The binder covers a surface formed by two stretches of the target, the protein with UniProt accession Q9BQP7. One is a helix bearing hydrophobic side chains among glutamines and basic residues, and the other is a proline-containing loop that leads into a further helical segment. An 88-residue minibinder spans both with its second and third helices. All structures and changes in binding described here come from computation, not measurement.

Target sequence: VPQNWFPIFNPERSDKPNASDPSVPLKIPLQRNVIPSVTRVLQQTMTKQQVFLLERWKQRMILELGEDGFKEYTSNVFLQGKRFHEALESILSPQETLKERDENLLKSGYIESVQHILKDVSGVRALESAVQHETLNYIGLLDCVAEYQGKLCVIDWKTSEKPKPFIQSTFDNPLQVVAYMGAMNHDTNYSFQVQCGLIVVAYKDGSPAHPHFMDAELCSQYWTKWLLRLEEYTEKKKNQ

Starting binder: SPERLEEIIRKLEEAVKLFEEGKIEEALDILWEVLEELLELIQETGDPELYEILLRVMDALDLIDYGRPEEAIRILEEAIRRLEELIE

In silico complex, binder last:
Amino acid sequence: VPQNWFPIFNPERSDKPNASDPSVPLKIPLQRNVIPSVTRVLQQTMTKQQVFLLERWKQRMILELGEDGFKEYTSNVFLQGKRFHEALESILSPQETLKERDENLLKSGYIESVQHILKDVSGVRALESAVQHETLNYIGLLDCVAEYQGKLCVIDWKTSEKPKPFIQSTFDNPLQVVAYMGAMNHDTNYSFQVQCGLIVVAYKDGSPAHPHFMDAELCSQYWTKWLLRLEEYTEKKKNQ
Amino acid sequence: SPERLEEIIRKLEEAVKLFEEGKIEEALDILWEVLEELLELIQETGDPELYEILLRVMDALDLIDYGRPEEAIRILEEAIRRLEELIE
């Protein structure tokens, strides 16, 4: 049970569209500051189990590829993820005429993988947009806020080389989603709230992506876990 | 500690039952708990048999994600038998 509990939802805000909503998705710029990002908090508070799994994976990859091969592999994976997010932002942006579409960005297995998900996404309200929780003191950069099958969601896009048909296999991804959600719901740059989350795991070979929908109750459960990780992070920094 | 091994066995048996009932996510939750407890025991005891059992449970988790639950169940049943031998 966290000692510094804070609500994930804001009852003073609506998740319903209104006539004053902007026609262009919000893109709040990320500003440098000293407060930690969601991903840094999660990286610095990995459980013993997570550390074991990561180190085992690293050692097996290094044994297979060599240290230089592993470095090249991880750089390529990172680049592919970046290209995937750039492509999705372009696809979901109503300002597609601002630059020519780069057909190489759109021609990837990952984009093919998410096509069936994208057909159910509409009403995009934010893309690659910063969130800050001023009370709990963390910052993040969410991928997308949009409706999925009629439910307004914080959507997080992930690439994976292994199938992840169950949310239990997505490790800290649910914590990332709810951390963004909680920050957005109390960030003065936003006038609305979001109560649902969606994790979309895409595959390089174009296999259908796996969506992991998180309703408000599930988001609340993961929010409690996020608060514990944030509390652990804060305690570690206090003892440095 | 035979008591902690017996609890792990019970959890594995429950997970197998849940897999057979098609309650995959509940079974996965239990398997992740088992991994955590096995890792703690390995860190305390250094027992290489527990480490090998941990690796088999990890194999079962992968098989579930790849849609091969019958193979995962067989691996988990083997893990149970290996744990029972450690108690005796």

At the start, binder Trp32 bridges the two stretches, touching target Gln49, Leu53 and Phe171. Each design mutates the baseline, the best binder so far, and is compared with it.

## Design 1

Gln43Glu changes a helix 2 residue that grazes target Lys48. Asp65Glu lengthens a helix 3 residue that rests on target Pro165 and hydrogen-bonds to Ser169. The prediction for this pair is that binding is down.

Glu43 forms a salt bridge with target Lys48, and binder Trp32 gains a hydrogen bond to the target's Gln168 backbone. Glu65 keeps the Ser169 bond but leaves Pro165, so the longer acid may fit less well. The baseline stands.

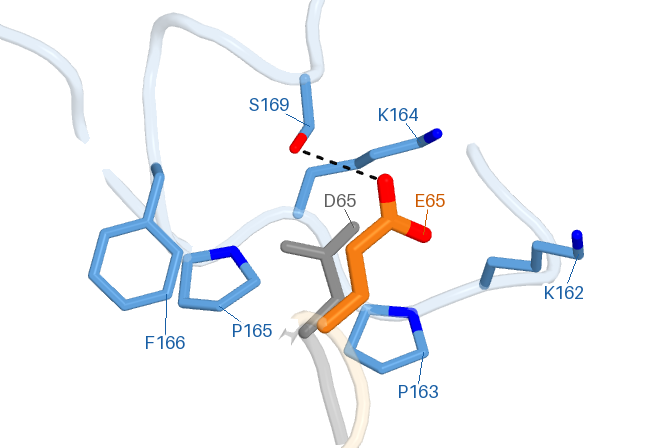
Asp65Glu near target Pro165 and Ser169, with the old side chain gray, the new one orange and target residues blue. Only one of the repeated predictions is pictured each time, with dashes for its possible hydrogen bonds; the discussion ignores those that don't recur across predictions.

## Design 2

The binder is altered by Glu25Gln, where helix 2 lies against target Gln168, and by Gln43Glu, at the fringe of target Lys48. Its predicted grip is kept about as it was.

Gln25 still meets Gln168, and Glu43 again pairs with Lys48. An exposed salt bridge may add little because water competes for both charges. Neither mutation is kept.

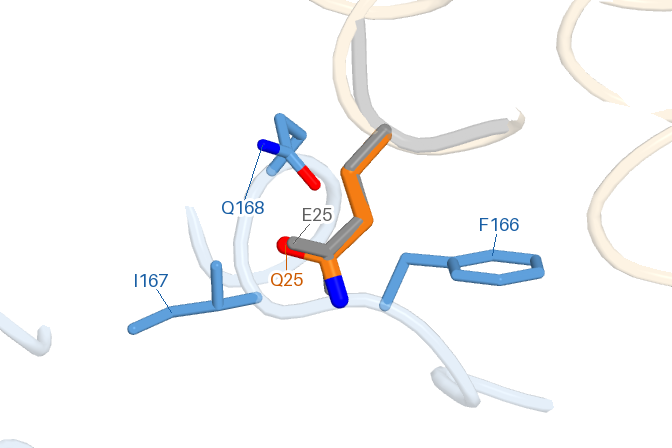
Glu25Gln beside target Phe166, Ile167 and Gln168.

## Design 3

Ile24Leu reshapes a helix 2 side chain touching target Phe166, while Gln43Glu again replaces the glancing contact with target Lys48. Carrying both, the binder is expected to attach with about equal firmness.

Leu24 retains the Phe166 contact, binder Glu25 also reaches that ring, and the salt bridge returns. The ring seems to accept either hydrophobic isomer. The baseline is unchanged.

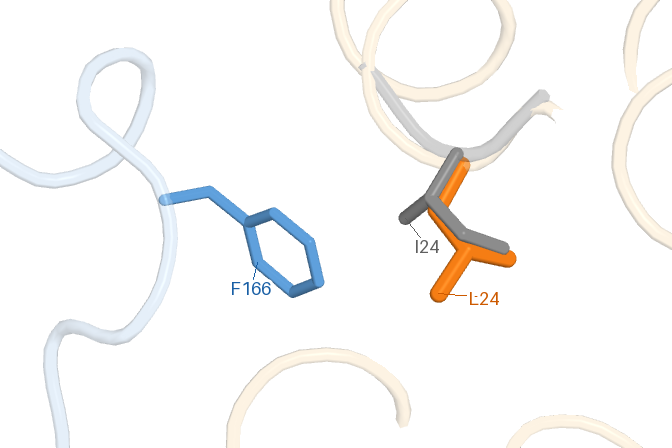
Ile24Leu beside target Phe166.

## Design 4

Gln43Glu, at the marginal contact with target Lys48, now accompanies Glu52Asp, at a helix 3 position with no lasting target contact. Incorporating them is predicted to boost affinity slightly.

Glu43 makes its salt bridge, while Asp52 finds no target partner. Since the same bridge appears in designs that do not improve, contacts alone do not explain the gain. Both mutations enter the baseline.

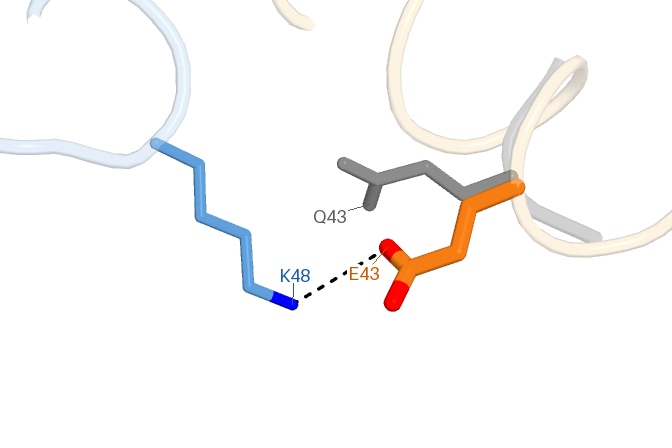
Gln43Glu beside target Lys48.

## Design 5

Glu25Asp shortens a side chain that now touches target Phe166 and Gln168, and Asp52Glu reverts the noncontacting position. In the model, this combination likely disfavors complex formation.

Asp25 reaches Gln168 but no longer Phe166, and Glu52 stays off the target. Lost packing against the ring is a plausible cost, although the reversion may contribute. Both are dropped.

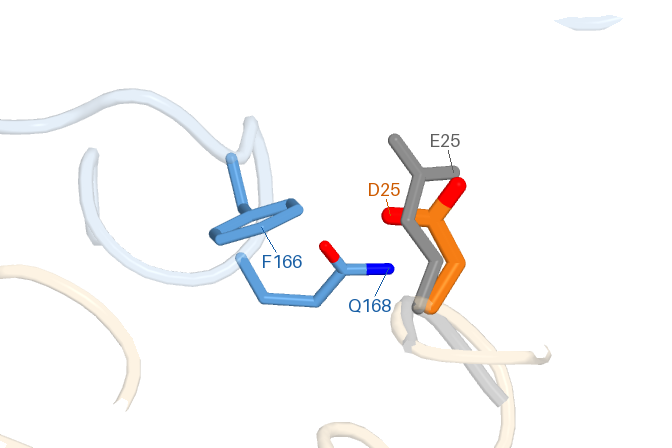
Glu25Asp beside target Phe166 and Gln168.

## Design 6

Consider Tyr66Leu, where helix 3 meets target Pro163, together with Asp52Glu, away from the contacts. Relative to the baseline, computed affinity is slightly lowered.

Leu66 still lies against Pro163, and Glu52 has no steady partner. Aromatic rings often stack well on proline, but the small loss could equally come from the reversion. The baseline stands.

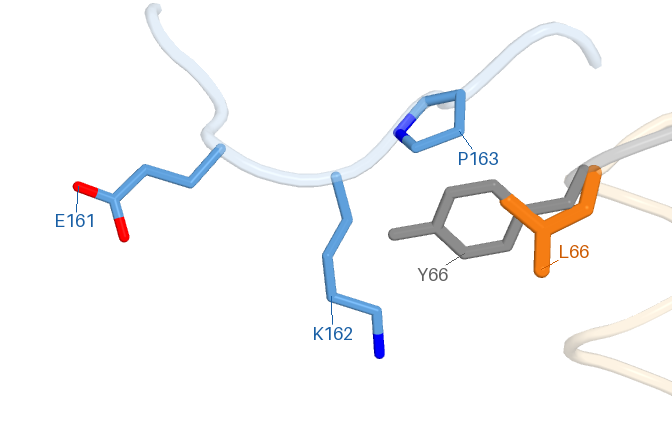
Tyr66Leu beside target Glu161, Lys162 and Pro163.

## Design 7

Glu25Leu alone replaces the acid lying against target Phe166 and Gln168 with a hydrophobic side chain. The computed call is that binding is down.

Leu25 keeps both contacts and adds a backbone hydrogen bond to Gln168, while binder Leu39 and Glu43 gain packing against target Lys48. These added contacts leave the loss unexplained. Glu25 is retained.

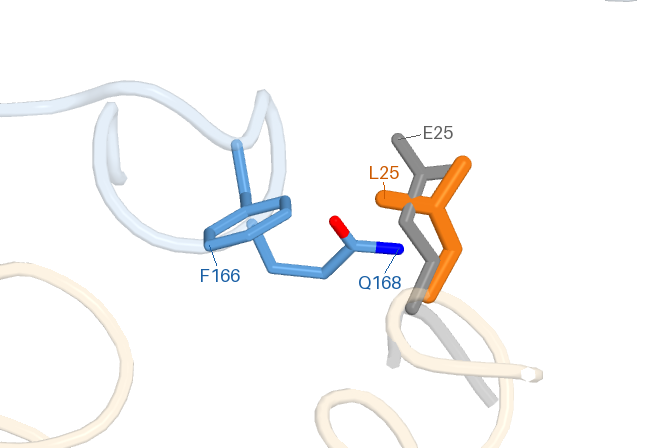
Glu25Leu beside target Phe166 and Gln168.

## Design 8

The binder is altered by Ile24Met, at a contact with target Phe166, and Leu61Trp, at a helix 3 position that does not steadily reach the target. Its modelled grip is thereby tightened.

Met24 stays on Phe166, while Trp61 packs against target Gln168 and hydrogen-bonds to Ser169. Binder Trp32, Glu36 and Leu39 also gain contacts with target Gln50, Gln49 and Lys48, respectively. The large indole plausibly spans a gap that leucine cannot, and brings a hydrogen-bond donor, though this design does not separate the two mutations. Both are carried forward.

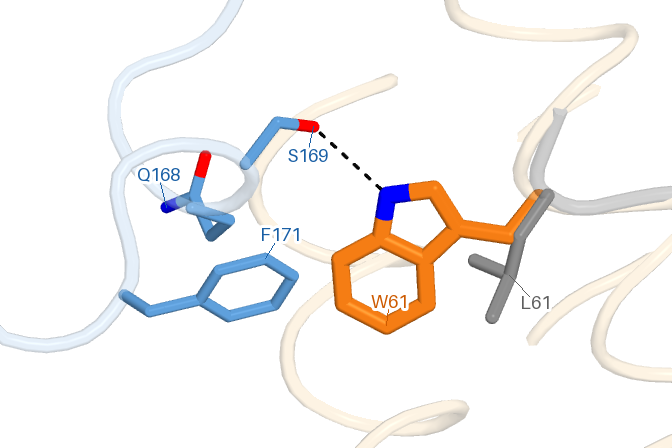
Leu61Trp beside target Gln168, Ser169 and Phe171.

## Design 9

Trp61Lys puts a flexible, charged chain in place of the ring that engages target Gln168 and Ser169. Carrying it, the binder is predicted to attach far less firmly.

Lys61 holds neither contact. Binder Trp32 loses its backbone hydrogen bond to target Gln49 and its contact with Gln50, and binder Leu39 leaves target Lys48. New interactions elsewhere, including hydrogen bonds to target Gln49 and the Gln168 backbone, apparently cannot compensate. This single mutation suggests that Trp61 helps seat the wider interface, and the tryptophan stays.

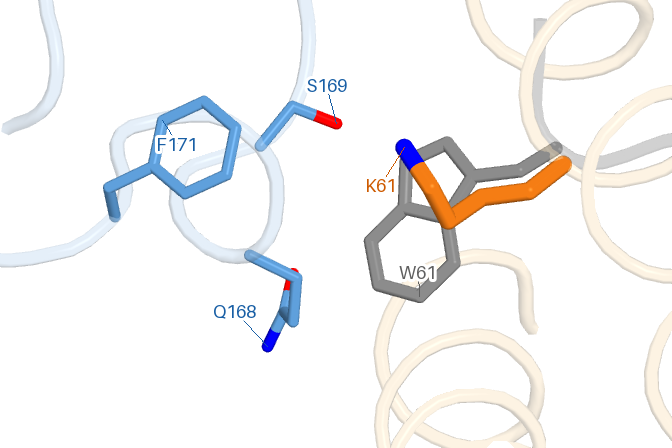
Trp61Lys beside target Gln168, Ser169 and Phe171.

## Design 10

Leu35Met, Leu39Ile and Met58Ile all face the target helix. From helix 2, Leu35 only brushes target Gln49, and Leu39 touches target Lys48, Gln49 and Phe52. From helix 3, Met58 meets target Phe52 and Leu53. Incorporating all three is expected to boost affinity.

Met35 now packs against target Gln49 and Leu53, while both isoleucines keep their predecessors' partners. Methionine's longer reach may fill spare room, or the stiffer isoleucines may fit better, so no single mutation earns the credit. All three join the baseline.

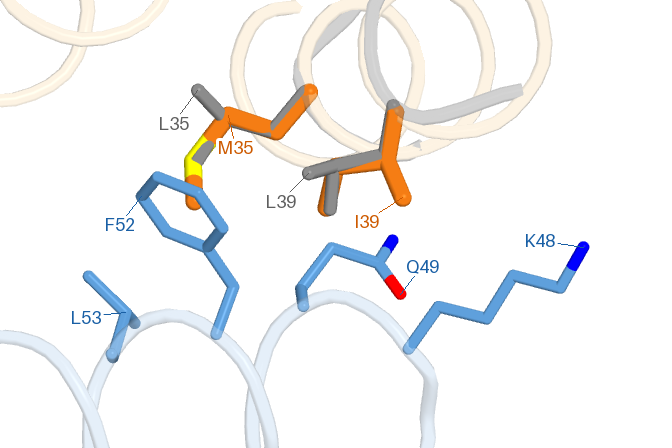
Leu39Ile and Leu35Met beside target Lys48, Gln49, Phe52 and Leu53.

## Design 11

Leu55Val trims a helix 3 side chain lying across target Phe52 and Arg56. By prediction, it likely leaves complex formation essentially unaffected.

Val55 keeps only Arg56, and binder Glu40 loses a salt bridge to target Lys48. These losses may be tolerated because other binder residues still engage Phe52 and Lys48. The baseline keeps Leu55.

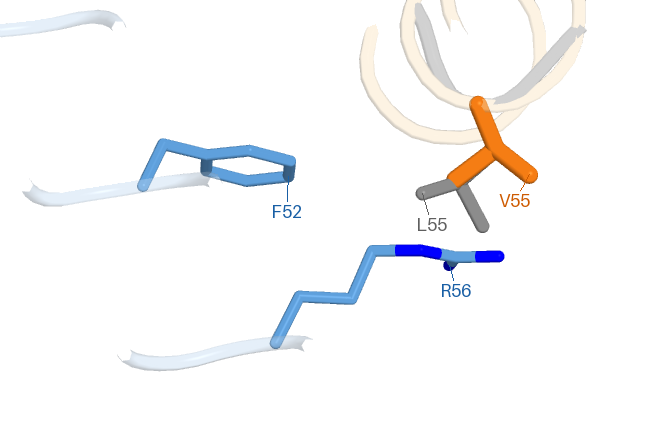
Leu55Val beside target Phe52 and Arg56.

## Design 12

Consider Met24Leu, Asp52Leu and Tyr66Glu. Met24 touches target Phe166, Asp52 has no steady partner, and Tyr66 rests on target Pro163. Relative to the baseline, predicted affinity is greatly lowered.

The binder can no longer be placed reliably on the target, so no new contacts can be read and the cause remains uncertain. None of the mutations is kept.

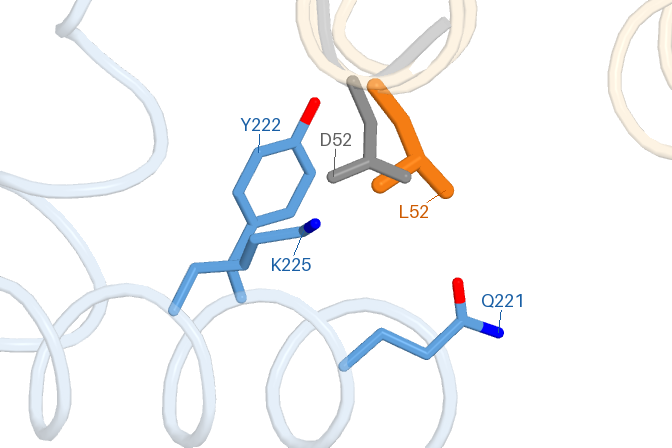
Asp52Leu near target Gln221, Tyr222 and Lys225, with the old binder overlaid on the new pose.

## Design 13

Asp52Glu changes the noncontacting position, Leu55Ile the contact with target Phe52 and Arg56, and Tyr66Glu the contact with target Pro163. The prediction for this set is that binding is roughly flat.

Ile55 keeps both partners, Glu52 has none, and Glu66 only skims Pro163. The tyrosine ring thus appears dispensable here, and Tyr66Glu alone is unlikely to explain design 12. The baseline is unchanged.

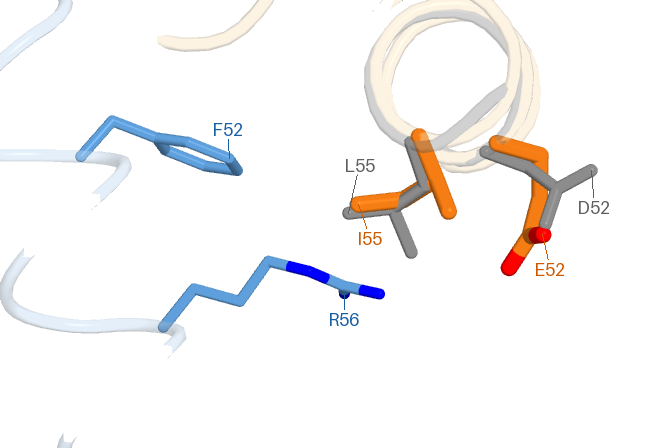
Leu55Ile and Asp52Glu with target Phe52 and Arg56.

## Design 14

The binder is altered by Met24Ile at target Phe166, Asp52Leu outside the contacts, and Tyr66Glu at target Pro163. Its predicted grip is thereby loosened sharply.

Again, no trustworthy placement emerges. Ile24 and Glu66 each occur in designs that retain the interface, so suspicion falls on Asp52Leu, shared with design 12, alone or combined with Tyr66Glu. Replacing a presumably exposed acid with leucine might disturb the binder's surface, but no design isolates that mutation. The baseline stands.

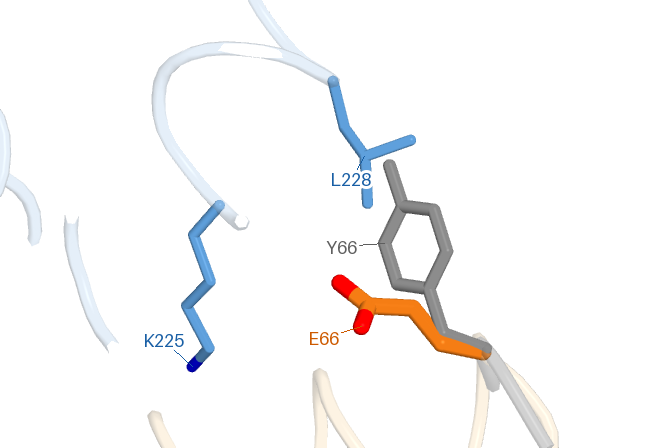
Tyr66Glu near target Lys225 and Leu228, with the old binder overlaid on the new pose.

## The final binder and the target's preferences

The best binder is design 10, predicted to bind far better than the start, with a confidently modelled interface. It carries Ile24Met, Leu35Met, Leu39Ile, Gln43Glu, Glu52Asp, Met58Ile and Leu61Trp.

Final binder: SPERLEEIIRKLEEAVKLFEEGKMEEALDILWEVMEELIELIEETGDPELYDILLRVIDAWDLIDYGRPEEAIRILEEAIRRLEELIE

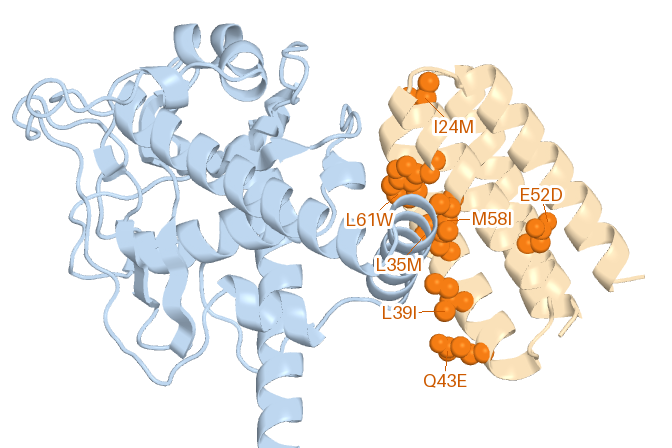
The final complex, with the target pale blue, the binder pale orange and side chains that differ from the start as orange spheres.

The predictions favor an interface built around two binder tryptophans: Trp32, bridging both target stretches, and Trp61, against target Gln168 and Ser169. They favor hydrophobic side chains at binder positions 35, 39, 51, 54 and 58 around target Phe52 and Leu53, and at 24, 28 and 64 around target Phe166. Acids supply polar contacts, with binder Glu40 and Glu43 at target Lys48, Asp29 at target Gln168, and Asp65 at target Ser169. Several of these positions, including 32, are never mutated, so their roles rest on modelled contacts alone.

Binder positions 55 and 66 appear fairly tolerant, while position 25 does best with glutamate or glutamine, and 52 with an acid. The predictions argue against leucine at 25 and, strongly, lysine at 61. On the less certain evidence of combined mutations, they also disfavor aspartate at 25, glutamate at 65 and leucine at 52.